# Nanobody contacts with the PABC domain of Yarrowia lipolytica polyadenylate-binding protein

A helical methionine on the target meets all three complementarity-determining regions (CDRs) of the starting nanobody. It belongs to the PABC domain of the cytoplasmic and nuclear polyadenylate-binding protein of Yarrowia lipolytica. All structures and outcomes are computed rather than measured, with each effect drawn from a comparison of predicted interfaces.

Target sequence: VADSISNALENAPEEQHKQLVGEALYPKVLAEKAIDGNAEFAGKITGMLLEMPIKEILEVIDDEEGLQAQINDAITAYNEYLN

Starting nanobody: EVQLVESGGGLVQPGGSLRLSCAASGRTISYFTLAWYRQAPGKGRELVAGIAVLGSTNYADSVKGRFTISRDNAKNTLYLQMNSLRPEDTAVYYCAAVEPGDYRPGRVIGSPYEYWGQGTLVTVSS

Co-folded model of the target and the binder:
Amino acid sequence: VADSISNALENAPEEQHKQLVGEALYPKVLAEKAIDGNAEFAGKITGMLLEMPIKEILEVIDDEEGLQAQINDAITAYNEYLN
Amino acid sequence: EVQLVESGGGLVQPGGSLRLSCAASGRTISYFTLAWYRQAPGKGRELVAGIAVLGSTNYADSVKGRFTISRDNAKNTLYLQMNSLRPEDTAVYYCAAVEPGDYRPGRVIGSPYEYWGQGTLVTVSS
């Protein structure tokens, strides 16, 4: 998945890079049990993840446990913000 | 509706150190990307350091190895530790907080909302 994304980024303007990476991240966030298919919540969490440098996202996106940890950390931070 | 207030600026000799603080109020900053910018007289505002919600940091090449950005969400505060200061570090330093844009399938991510502090002056001079 990371290699496919890297190839797509080479052919796209920089302003589209977050959108392209988000297309790969969003389904994984949406599938997380704590998100439970909530599209709005998944969008918030994906937006938070997209503030990471893209290189760091690509390093973790094929690491299921690492990505799950990042998603859970983002959920925690967002829930603290809501309270 | 986050308010940011910087402190810790002052006059320091070359080679010295300062620690800047940015106190946030109104909302917790746990959801925000945070950054320090600076603006020297007659120059544009430049990014000095940033820290994402999940802890990733980035630095301008000119300060890498000398400055350290950190955040304390429990105290709602952002910090910049500045070591080995040089005269070219003289500037007004600004704290900024950026609300991440929402991702939406098939849509362009919207522009993030930005909050800025008033600035704190750092002067590095003999």
């Amino acid at each position: 998945v990371a290699d496919s994304i890297s190839n797509a980024l080479e052919n796209a303007p920089e302003e589209q890079h977050k959108q392209l990476v988000g297309e790969a991240l969003y389904p994984k966030v949406l599938a997380e049990k704590a998100i439970d298919g909530n599209a709005e919540f998944a969008g918030k969490i994906t937006g938070m993840l997209l503030e990471m440098p893209i290189k760091e996202i690509l390093e973790v996106i094929d690491d299921e446990e690492g990505l799950q940890a990042q998603i859970n950390d983002a959920i925690t931070a967002y829930n603290e913000y809501l309270n | 509706e986050v308010q940011l207030v910087e402190s810790g600026g002052g006059l320091v000799q070359p080679g010295g150190s300062l620690r800047l603080s940015c106190a946030a109020s109104g909302r917790t900053i746990s959801y925000f990307t945070l950054a320090w910018y600076r603006q020297a007289p007659g120059k544009g505002r430049e990014l000095v350091a940033g820290i994402a919600v999940l802890g990733s940091t980035n630095y301008a090449d000119s300060v890498k190895g000398r400055f350290t950005i950190s955040r304390d969400n429990a105290k709602n505060t952002l910090y910049l530790q500045m070591n080995s200061l040089r005269p070219e570090d003289t500037a007004v330093y600004y704290c900024a907080a950026v609300e991440p844009g929402d991702y939406r399938p098939g849509r362009v991510i919207g522009s993030p909302y930005e909050y800025w502090g008033q600035g704190t002056l750092v002067t590095v001079s003999s």

Numbering is sequential along each chain and follows no antibody scheme. All mutations are in the binder.

## CDR1 and its neighbouring loops

The predicted effect of Thr28Tyr, Leu54Asn and Gly106Ile on binding is strongly unfavorable. In the starting design, CDR2 Leu54 rests against target Met52, Gln70, Asp73 and Ala74, while CDR1 Thr28 and CDR3 Gly106 only graze the surface. The mutant has no reliable pose. A polar asparagine may suit the leucine's partly nonpolar patch poorly, but no mutation is isolated.

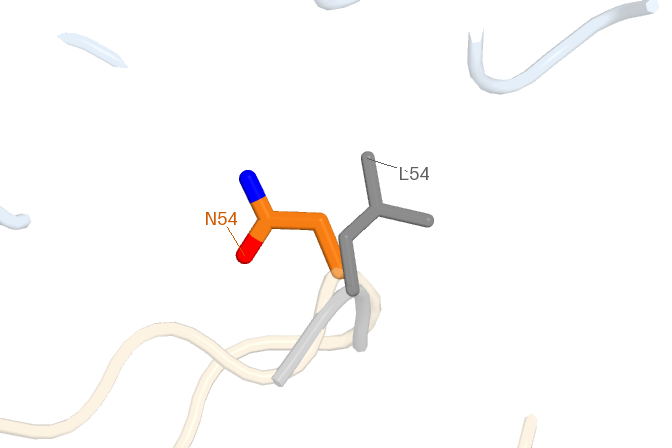
Leu54Asn, with the old binder overlaid on the new pose, the old side chain gray and the new one orange; target residues, otherwise blue, are too distant to draw. Each close-up shows one of several predicted models, with close polar atoms joined by dashes; only those that persist from model to model count as bonds in the text.

Tyr31Phe is predicted to bind worse than the current lead, still the starting design. Tyr31 lies against target Met48, Tyr78 and Tyr81. Only a hydroxyl is removed, but the mutant's placement is too uncertain to show why that matters.

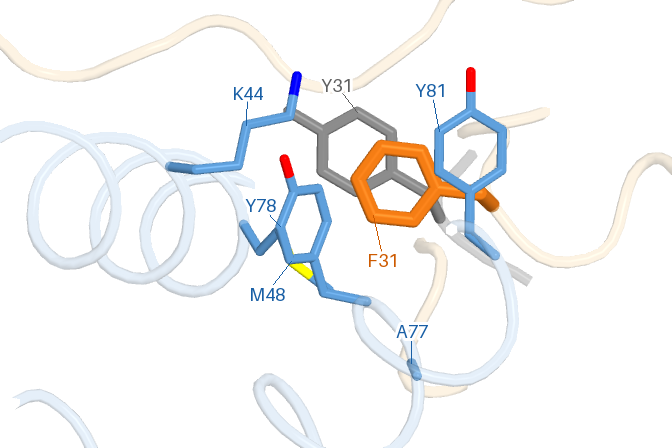
Tyr31Phe beside target Lys44, Met48, Ala77, Tyr78 and Tyr81.

Placed in the current lead, Thr28Ser, Tyr31Phe and Pro105Gly shift predicted binding unfavorably. Thr28 originally skims target Glu80 and Tyr81, and CDR3 Pro105 leans on target Tyr26. No dependable pose emerges, and Tyr31Phe alone could account for the loss.

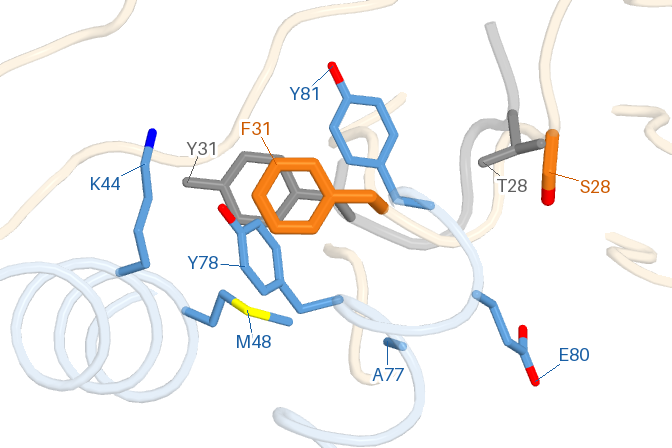
Tyr31Phe and Thr28Ser near target Met48, Tyr78, Glu80 and Tyr81.

## CDR3 and the flanking CDR1 contacts

Arg107Ile seems to diminish modelled affinity. Arg107 hydrogen-bonds to target Gln19 through its backbone, which isoleucine could in principle also do. With the mutant's pose unresolved, the contacts do not explain the result.

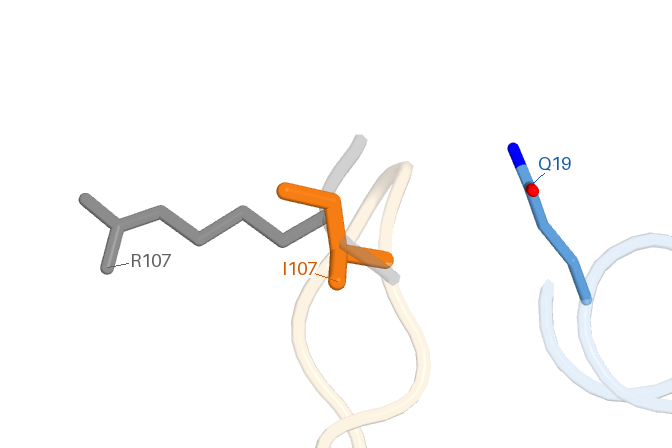
Arg107Ile beside target Gln19.

Gly101Ser improves predicted affinity, and this mutant becomes the current lead. Both glycine and serine only brush target Gly47, and the backbone hydrogen bond from binder Arg104 to target Gln19 disappears. The contacts offer no explanation, although serine might restrict the flexibility of CDR3.

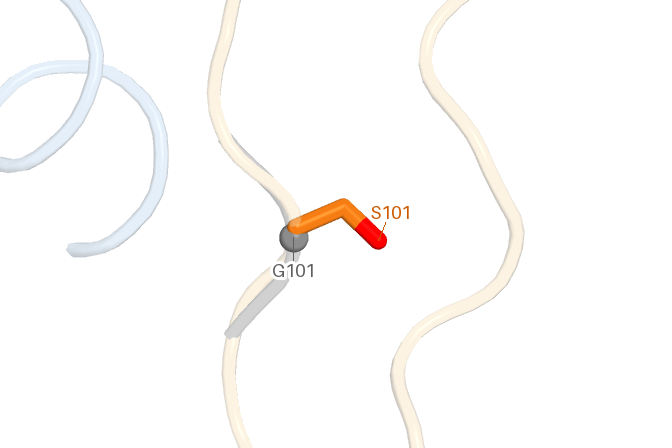
Gly101Ser, with no target residue near enough to draw.

The computed effect of Arg27Thr, Ser30Lys and Pro100Tyr on binding is strongly unfavorable. In the lead, Arg27 contacts and hydrogen-bonds to target Tyr81, Ser30 bonds to the backbone of target Ala77 and Tyr81, and Pro100 sits against target Met48 and Glu51. The mutant cannot be placed reliably. Lost hydrogen bonds and crowding by larger side chains are both plausible causes.

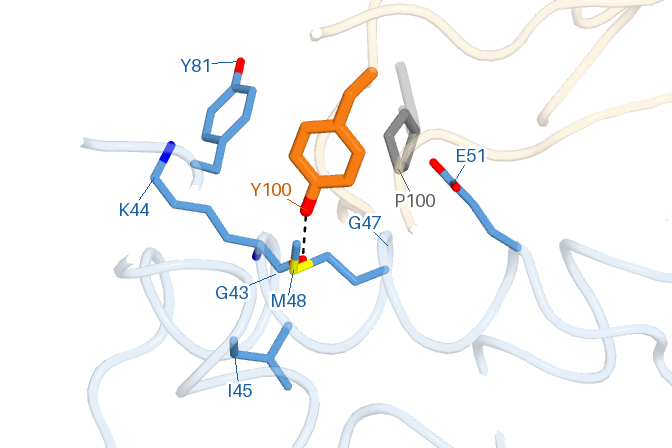
Pro100Tyr near target Lys44, Gly47, Met48, Glu51 and Tyr81.

Against the target, Tyr103Pro is predicted to perform far worse than the current lead. Tyr103 nestles among target Gly22, Glu23, Tyr26, Thr46 and Leu50, hydrogen-bonds to Gln19 and makes a backbone-to-backbone hydrogen bond with Gly43. Proline lacks both the aromatic ring and a backbone amide hydrogen, which may explain why no credible pose remains.

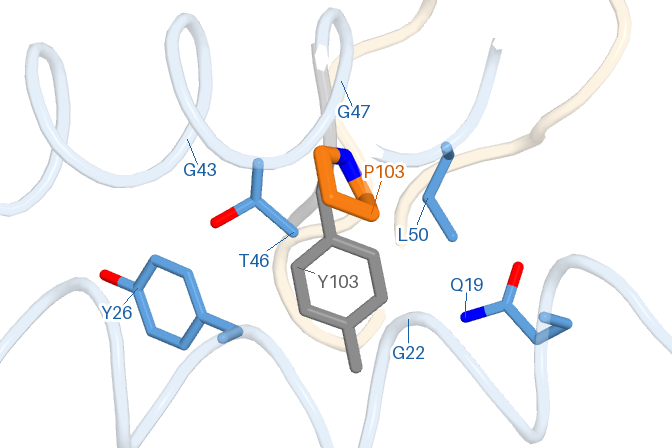
Tyr103Pro among target Gln19, Gly22, Tyr26, Gly43, Thr46 and Leu50.

Introducing Tyr31Phe, Tyr103Trp and Arg107Ser shifts predicted binding sharply for the worse. The mutations alter two aromatic contacts and a residue whose backbone bonds to target Gln19, and the new contacts are uncertain. Because Tyr31Phe is unfavorable alone in the starting design, the loss cannot be assigned to tryptophan.

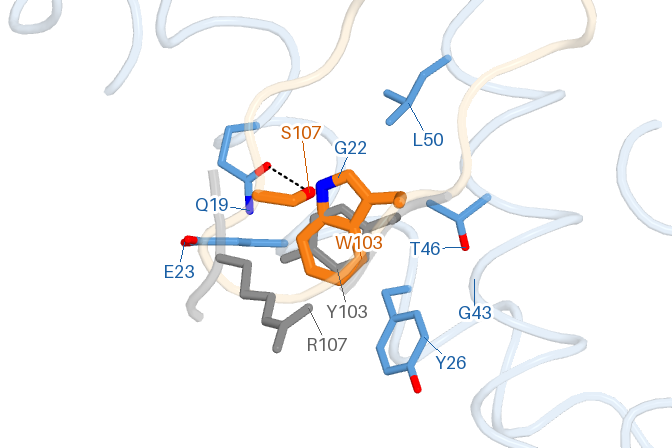
Tyr103Trp and Arg107Ser near target Gln19, Glu23, Tyr26 and Leu50.

## The surface around target Met48 and Glu51

Thr33Lys appears to lower computed affinity. In CDR1, threonine scarcely reaches target Glu51, whereas lysine lies against it without forming a salt bridge. Binder Tyr103 and Arg104 gain hydrogen bonds, while Ser30 loses its bond to the target Tyr81 backbone. Bringing a charge into the interface without pairing it may be costly.

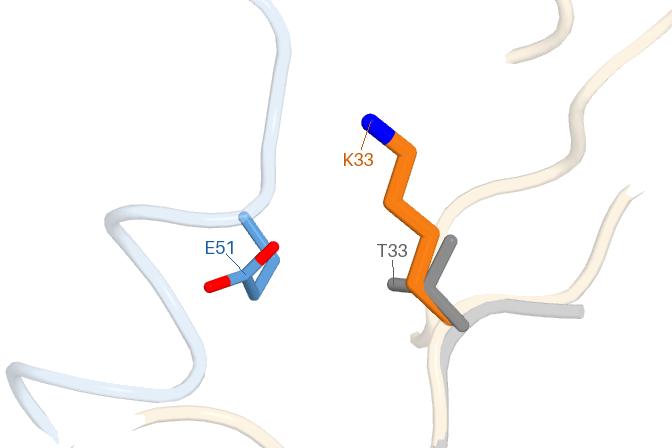
Thr33Lys beside target Glu51.

Tyr31Ile slightly weakens predicted affinity. Isoleucine keeps the contacts with target Met48, Tyr78 and Tyr81 and adds Ala77. CDR3 gains hydrogen bonds, but binder Ser30 loses its bond to target Tyr81, Phe32 its packing there, and Leu54 its contact with target Met52. Isoleucine also lacks a hydroxyl, so that absence alone is unlikely to explain the clearer loss with phenylalanine.

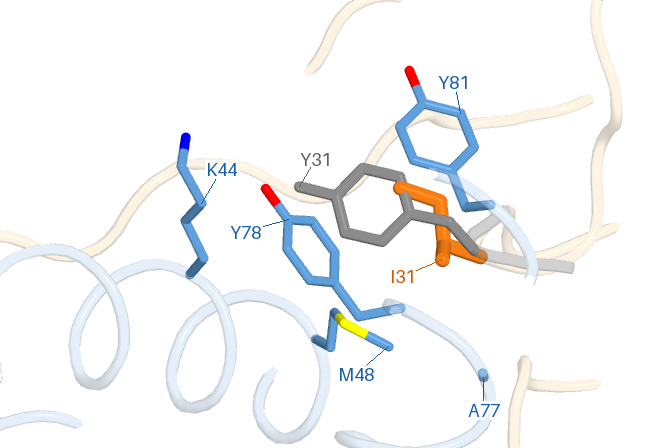
Tyr31Ile beside target Lys44, Met48, Ala77, Tyr78 and Tyr81.

## The pocket beside target Tyr26 and the surrounding loops

For Leu54Phe, Tyr103Asn and Val108Gln, the expected effect on binding is strongly unfavorable. Leu54 and Tyr103 are well packed in the lead, while Val108 only grazes target Gln19. The mutant lacks a trustworthy pose. Asparagine is probably too small and polar for the tyrosine's pocket, although the other mutations may contribute.

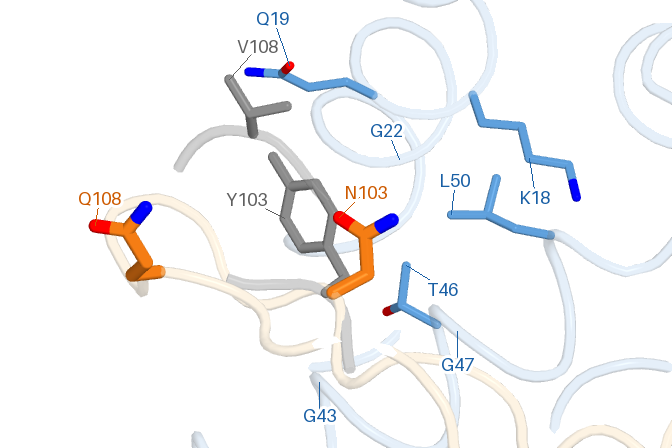
Tyr103Asn and Val108Gln near target Lys18, Gln19, Gly22, Thr46 and Leu50.

The mutant carrying Ser101Gly, Tyr103Trp and Pro112Asp is predicted to bind worse than the current lead. Tryptophan occupies the pocket, keeps the backbone bond to target Gly43 and bonds to the Gln19 backbone. Asp112 loses proline's faint contact with target Glu51, perhaps through charge repulsion. Binder Arg27 and Thr33 gain hydrogen bonds, but Ser56 loses its bond to target Glu56, and binder Leu54 and Asp102 lose some packing. Reversing the favorable Gly101Ser may explain part of the decline.

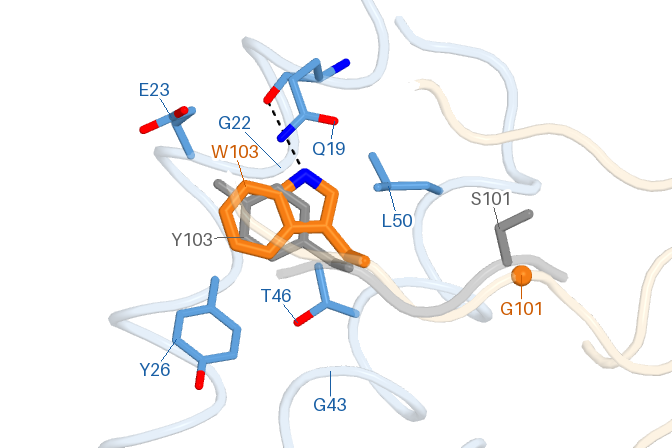
Tyr103Trp and Ser101Gly with target Gln19, Tyr26, Gly43 and Leu50.

Placed in the current lead, Thr28Ser, Tyr31Phe and Tyr103Trp greatly worsen modelled binding. Both aromatic contacts change again, along with a light CDR1 contact, and no pose is established. Every mutant containing Phe31 shares that uncertainty, making it the likeliest contributor.

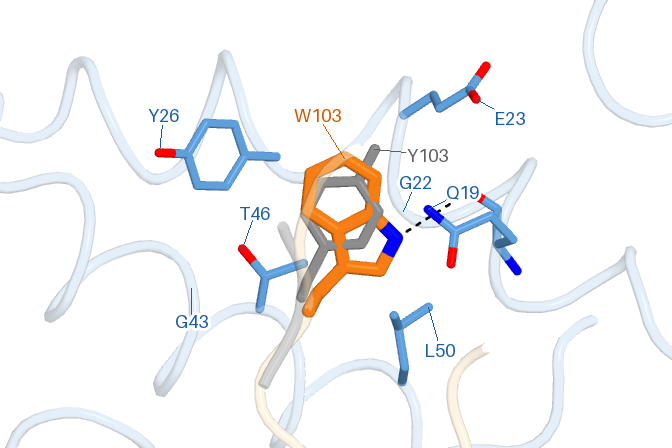
Tyr103Trp among target Gln19, Gly22, Glu23, Tyr26, Thr46 and Leu50.

Together, Thr28Ser, Thr33Arg and Pro100Ala seem to enhance predicted affinity, and they join Ser101 in the current lead. Arg33 forms the salt bridge with target Glu51 that lysine does not. Ala100 touches target Met48 and Glu51 more lightly than proline, possibly leaving room for arginine, while Ser28 remains peripheral. Binder Glu99 gains a hydrogen bond to target Tyr81, and binder Ile109 loses its packing on target Lys18 and its bond to Gln19. The salt bridge is a plausible cause but is not tested alone.

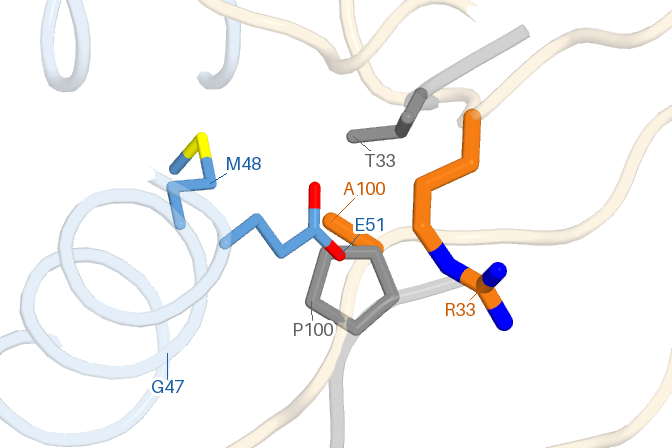
Pro100Ala and Thr33Arg beside target Gly47, Met48 and Glu51.

The combination of Val53Ala, Tyr103Trp and Pro105Gly improves computed affinity and is carried forward. Trp103 gives up tyrosine's hydrogen bond to target Gln19, adds packing against Gln19 and Glu23, and retains the Gly43 backbone bond. Ala53 largely withdraws from target Met48, which binder Leu54 now contacts, and Gly105 loses proline's contact with target Tyr26. Glycine may help the loop seat the larger ring, but both Trp103 and Gly105 also occur in unfavorable mutants, and neither is isolated.

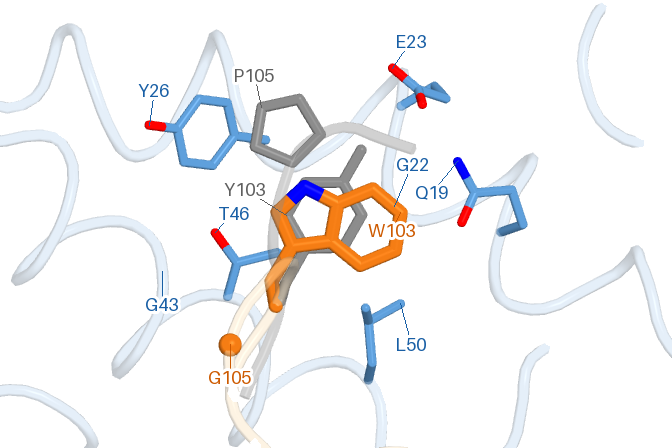
Tyr103Trp and Pro105Gly near target Gln19, Glu23, Tyr26, Gly43 and Leu50.

## The whole interface

This last mutant is the best design overall and is predicted to bind far better than the start, with a confidently modelled interface. It carries Thr28Ser, Thr33Arg, Val53Ala, Pro100Ala, Gly101Ser, Tyr103Trp and Pro105Gly.

Final nanobody: EVQLVESGGGLVQPGGSLRLSCAASGRSISYFRLAWYRQAPGKGRELVAGIAALGSTNYADSVKGRFTISRDNAKNTLYLQMNSLRPEDTAVYYCAAVEASDWRGGRVIGSPYEYWGQGTLVTVSS

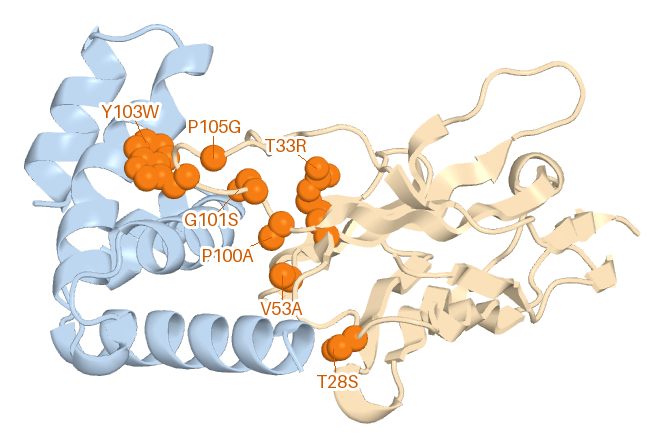
The final complex, with the target pale blue, the binder pale orange and side chains that differ from the start as orange spheres.

The predictions favor a large aromatic residue at binder position 103, filling the pocket lined by target Gly22, Tyr26, Thr46 and Leu50 while its backbone bonds to Gly43. Tyrosine serves, as does tryptophan alongside Ala53 and Gly105. They also favor Tyr31 against target Met48, Tyr78 and Tyr81, serine at 101, and Arg33, in the company of Ala100 and Ser28, paired with target Glu51.

The best design retains Leu54 on the patch around target Met48 and Ala74, together with polar links from binder Ser30 to the target backbone, Ser56 to target Glu56 and Asp102 to target Lys44. Their individual importance is untested.

The predictions disfavor Pro103, Phe31, Ile107, Lys33 and, mildly, Ile31. Asparagine at 54 or 103 and bulky residues at 30 or 100 are also suspect, although that evidence comes only from combined mutations.